The target was the fructose IIA component of a Pediococcus phosphotransferase (PTS) system, a sugar-uptake pathway; the sequence used may be a single domain of it.

Target sequence: MNEIKVIVSGHGKFASGIQAALSLLIKVPENWRFIDFTTGMSDQDLHQEFIQALGAAPFEETVFFTDLAGGTPYNVAATLAADATQLQVVAGCNLASLMETMFQTFGNAHQLANALISTSHASIKRFDPNAPISRNADLDDGI

The site combined helices and loops. One stretch offered L25, I26 and K27, another offered M99, E100, M102 and F103, and M1, A122 and a loop around P132 also lay within reach. The binder was a nanobody, numbered sequentially along its chain rather than by an antibody convention.

Starting nanobody: QVQLVESGGGLVQPGRSLRLSCAASGYSVGDAYMAWYRQAPGKQRELVASIKLDGSTDYADSVKGRFTISRDNGKNTVYLQMNSLKPEDTAVYYCNVIGLSYWGQGTQVTVSS

At the start, the nanobody's CDR1 and CDR2 loops met the target's L25–K27 stretch, while CDR3 met its M99, E100 and F103. Nothing here was measured: the structures were predicted, and each effect came from comparing how well the modelled interfaces scored. Each variant carried one replacement in the nanobody and was compared with the parent, the best design up to that point.

A32→L, in CDR1, was predicted to impair binding severely. Alanine had only grazed the target's L25, I26 and F103, and with leucine the model could not place the nanobody with confidence. Light contact need not mean spare room, and the larger side chain may simply not have fitted.

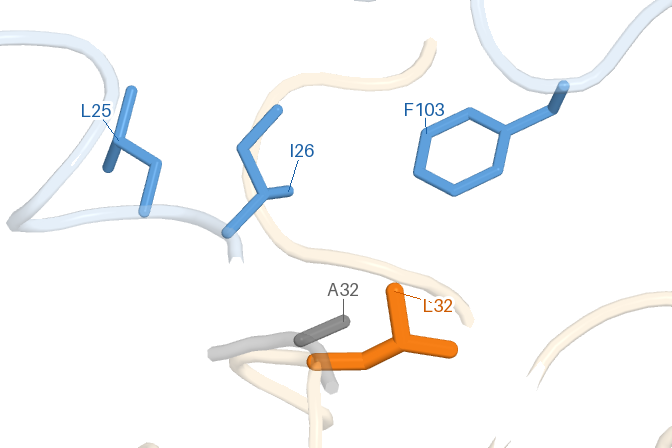
A32→L beside the target's L25, I26 and F103, with the old side chain in gray, the new one in orange and target residues in blue. The close-ups each come from a single predicted structure, whose polar contacts are dashed; the discussion ignores those that don't recur across predictions.

L53→T, in CDR2, scored far below the parent. Leucine had rested against the target's I26, whereas the threonine variant had no reliable docking position. Threonine is shorter, polar and branched close to the backbone, so it plausibly made a poor partner for that hydrophobic residue.

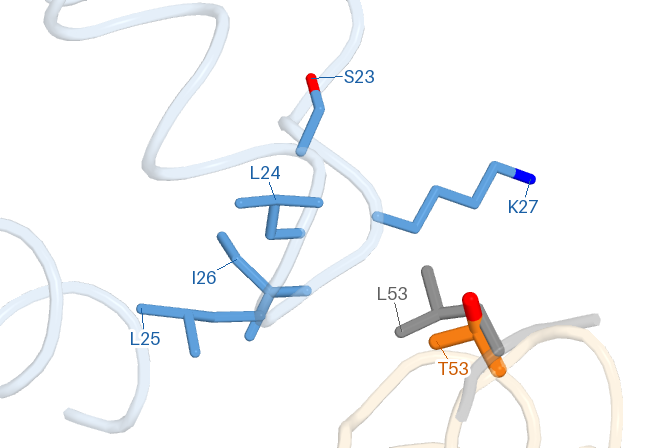
L53→T beside the target's S23 to K27.

A32→P, in CDR1, underperformed in silico. Proline made firmer contact with the target's I26 than alanine had, but the nanobody sat differently. Proline adds bulk and restricts the backbone; together with the leucine result, this suggested that the position suited a small residue.

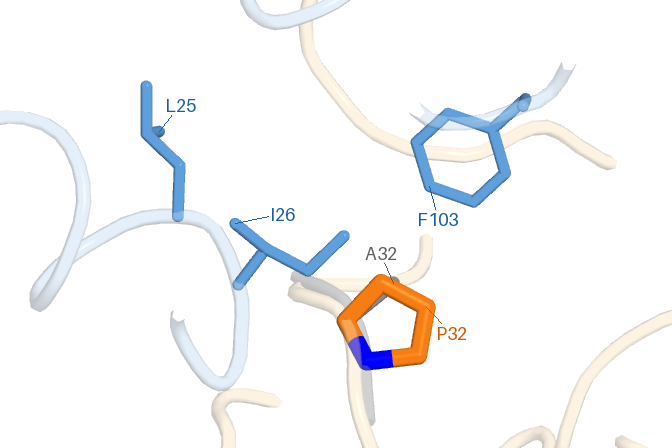
A32→P with the target's L25, I26 and F103.

L53→V, in CDR2, was far less likely to bind, by the model. In place of leucine's contact with the target's I26, there was no dependable complex to inspect. Valine is hydrophobic but shaped like threonine, so polarity alone could not explain both losses. Short reach or branching near the backbone was the likelier cause.

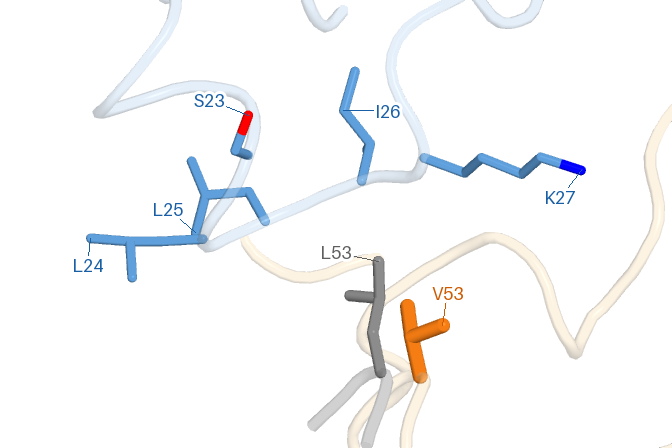
L53→V near the target's S23 to K27.

D31→R, in CDR1, was predicted to be very harmful. Aspartate had lain against the target's K27, and their backbones had shared a hydrogen bond. With arginine, the model found no convincing arrangement. Putting a positive charge beside a lysine may have removed an attraction and introduced a repulsion.

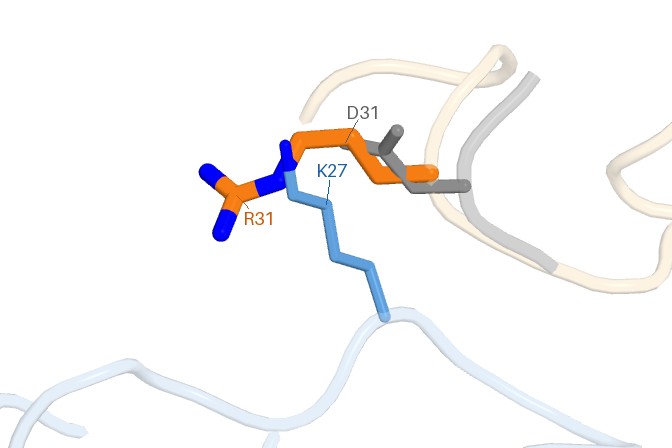
D31→R next to the target's K27.

D31→F, in CDR1, fell far short of the parent in silico. Phenylalanine kept both the backbone hydrogen bond and the contact with the target's K27, although the nanobody moved, so those contacts did not explain the loss. Because phenylalanine is neutral, repulsion could not be the whole story at this position. Aspartate's small size, its negative charge or both probably mattered.

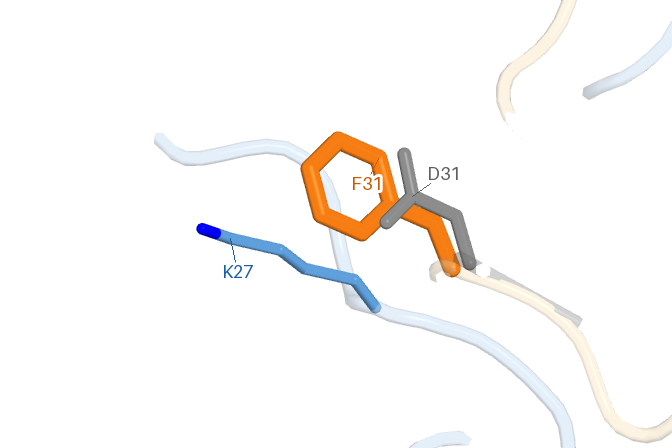
D31→F alongside the target's K27.

G99→V, in CDR3, scored about level with the parent. Glycine had just brushed the target's E100; valine leaned on the target's M99, and the nanobody repositioned. The added hydrophobic contact brought no clear net benefit, and glycine stayed.

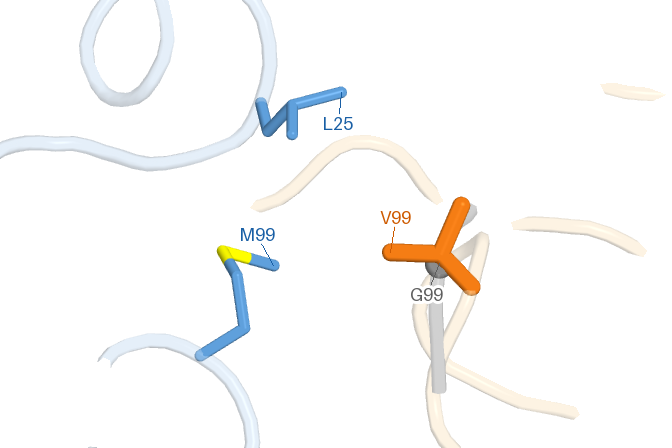
G99→V with the target's L25 and M99.

L100→R, in CDR3, was predicted to impair binding. Leucine had touched the target's M99, E100 and F103, but arginine kept only F103 as the nanobody shifted. Elsewhere, the nanobody's Y27 gained contact with the target's M102. A nearby glutamate might seem to invite arginine, yet no salt bridge appeared, and the loss of leucine's snug hydrophobic fit seemed to matter more.

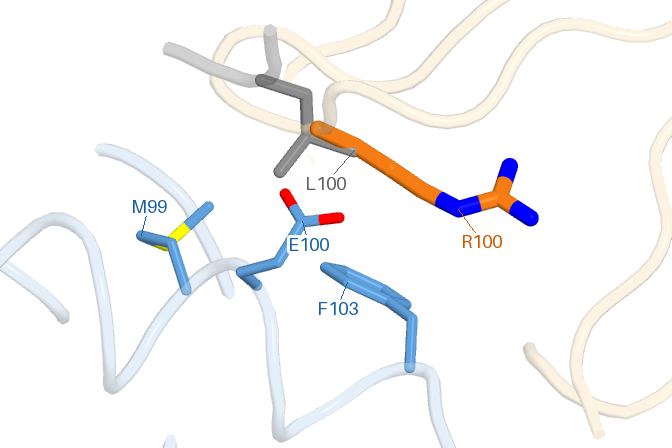
L100→R beside the target's M99, E100 and F103.

T57→A, in CDR2, was predicted to be harmless, with no real gain either. Neither residue made a consistent contact with the target. The docking changed somewhat, but this side chain appeared to contribute little, and the parent was retained.

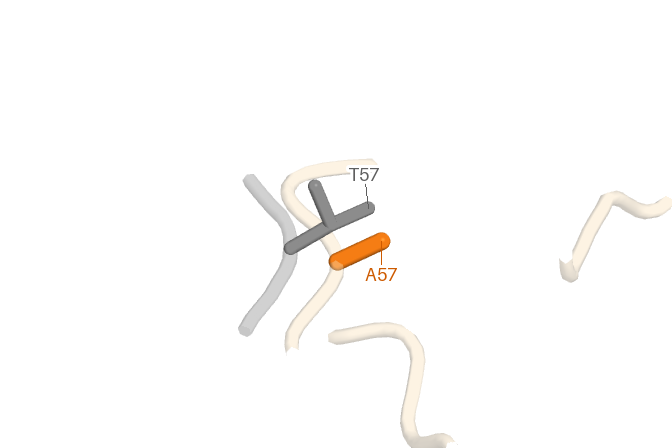
T57→A, with no target residue close enough to be drawn.

S101→I, in CDR3, outperformed the parent in silico. Serine had hydrogen-bonded to the target's E100 through both its backbone and its side chain. Isoleucine kept the backbone bond, gave up the other and reached the target's A122 as the nanobody resettled. Covering a small nonpolar side chain was apparently worth more than the hydroxyl's bond, with which water can compete. This variant became the parent.

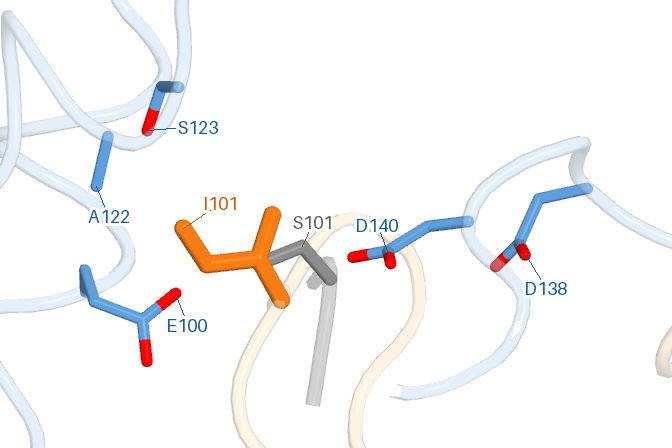
S101→I with the target's E100, A122, S123, D138 and D140.

L53→M, in CDR2, was more likely to bind, by the model. In the current parent, leucine touched the target's L25 as well as I26, and methionine had the same partners. Its long, flexible, unbranched side chain may have fitted them more closely, which would agree with the poor showing of the shorter threonine and valine. Methionine was carried forward alongside I101.

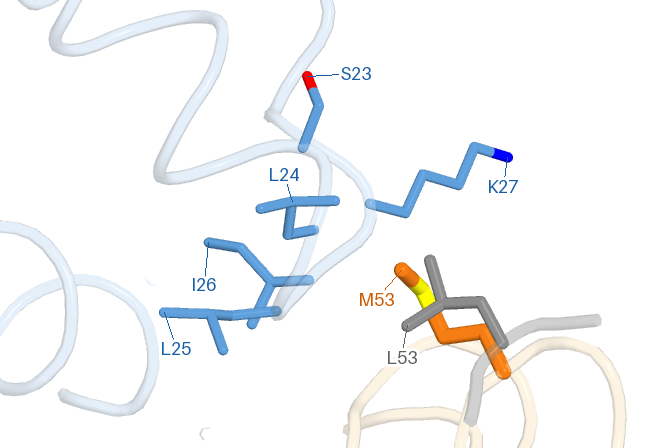
L53→M against the target's S23 to K27.

G26→E, in CDR1, was predicted to be helpful. Glycine by now only skimmed the target's M1, and glutamate did no more, but the neighbouring nanobody residue Y27 gained contact with the target's M102. The benefit may have been indirect, since replacing glycine can steady a loop. That remained uncertain, as the same Y27 contact had also appeared in the poorer L100→R variant. The new parent held E26, M53 and I101.

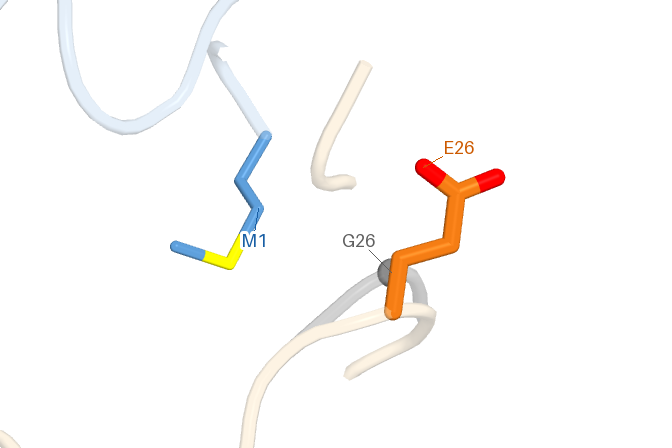
G26→E near the target's M1.

L100→F, in CDR3, scored far below the parent. Phenylalanine touched the target's M99, E100 and F103 just as leucine had, but the nanobody was displaced. Its Q1 and V2 lost backbone hydrogen bonds that the parent made to the target's T105 and F103, respectively, and its Y27 lost the target's M102. The rigid ring probably took up too much room. Considered with arginine, it suggested that size and shape mattered here as well as hydrophobicity.

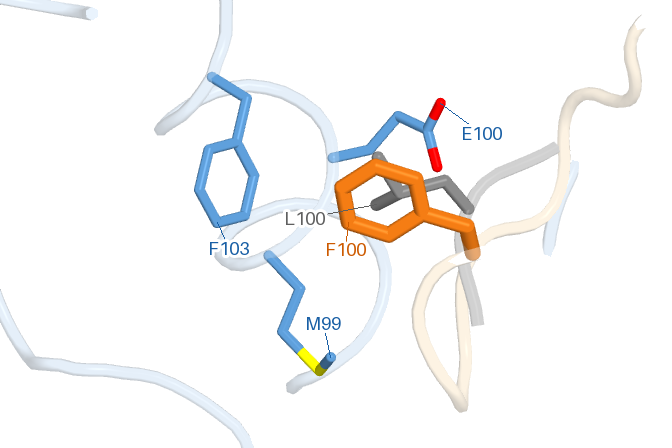
L100→F beside the target's M99, E100 and F103.

D31→R, in CDR1, now made in the parent with three replacements, was predicted to impair binding greatly. This time arginine kept aspartate's backbone hydrogen bond and contact with the target's K27. However, the nanobody moved: its Q1 lost the bond to the target's T105, and its V2 lost both the bond and the packing with the target's F103. As before, a large residue without negative charge suited the position poorly, and here the cost seemed to spread to the nanobody's N-terminus.

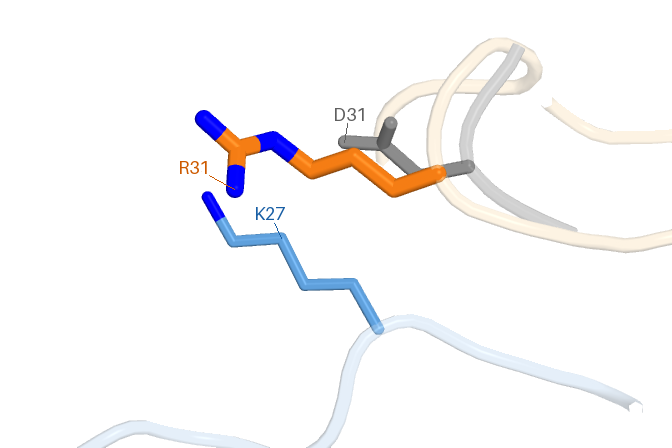
D31→R in the updated parent, next to the target's K27.

Y33→M, in CDR1, was about as likely to bind as the parent, by the model. Like tyrosine, methionine lay against the target's L25 and shared a backbone-to-backbone hydrogen bond with it. The aromatic ring thus seemed dispensable when another sizeable nonpolar group took its place. Tyrosine was kept.

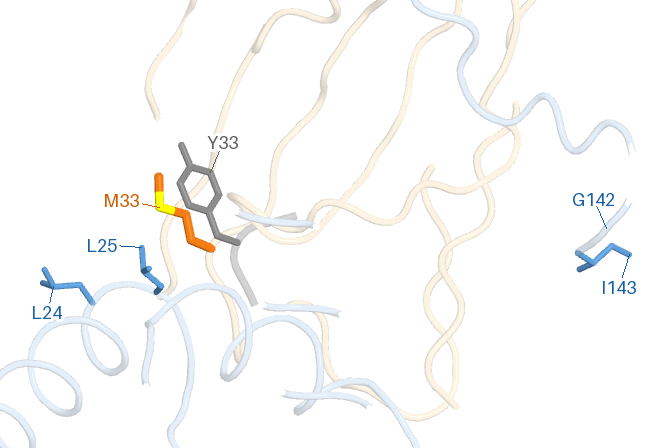
Y33→M with the target's L24, L25, G142 and I143.

Y102→F, in CDR3, performed much like the parent in silico. Tyrosine had rested on the target's E100. With the nanobody reseated, phenylalanine kept that contact and added a backbone hydrogen bond to E100 and contact with the target's T119. These additions gave no clear predicted advantage, and the replacement was not adopted.

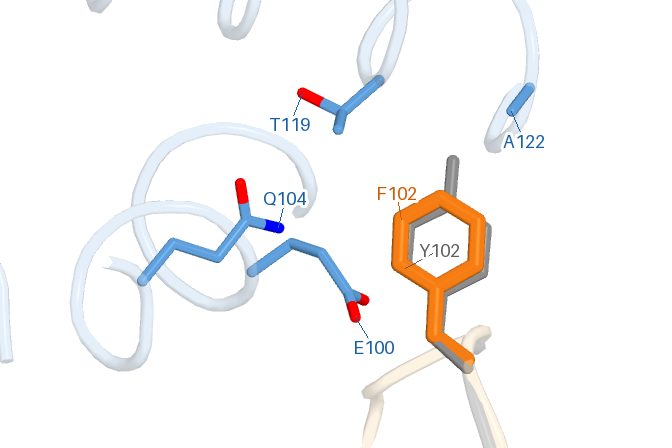
Y102→F with the target's E100, Q104, T119 and A122.

The best design overall therefore combined S101→I, L53→M and G26→E. It scored far above the starting nanobody, and its interface was predicted with confidence.

Final nanobody: QVQLVESGGGLVQPGRSLRLSCAASEYSVGDAYMAWYRQAPGKQRELVASIKMDGSTDYADSVKGRFTISRDNGKNTVYLQMNSLKPEDTAVYYCNVIGLIYWGQGTQVTVSS

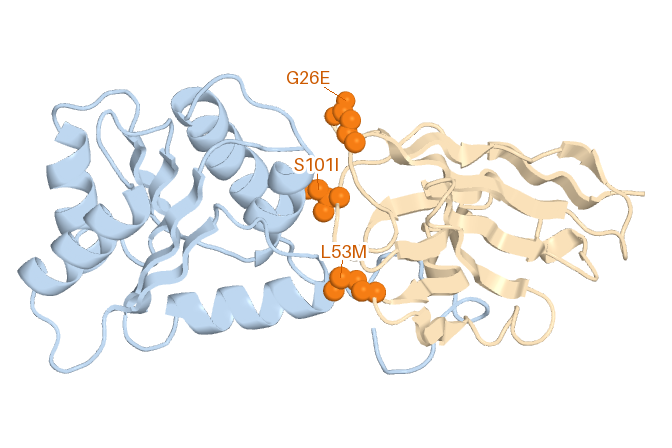
The whole final complex, with the target in pale blue, the nanobody in pale orange and the side chains that differ from the start as orange spheres.

The predictions favored a binder that covered two largely hydrophobic patches and held them with backbone hydrogen bonds. At the target's L25–K27 stretch, they favored aspartate at nanobody position 31, alanine at 32, tyrosine or methionine at 33, and a long hydrophobic residue, best of all methionine, at 53. At the target's M99–F103 patch, they favored leucine at nanobody position 100, with isoleucine at 101 reaching the target's A122 and either tyrosine or phenylalanine at 102. The nanobody's V2, Y27 and V97 all met the target's F103, while its Q1 and Q44 hydrogen-bonded to the target's T105 and P132, although none of these was varied. Glutamate at nanobody position 26 helped for less certain reasons, and positions 57 and 99 tolerated the replacements tried.

The predictions argued against arginine or phenylalanine at nanobody positions 31 and 100, leucine or proline at 32, and short, branched side chains at 53. They also warned against judging a replacement by its own contacts alone, since a side chain could keep every partner and still unseat the rest of the modelled interface.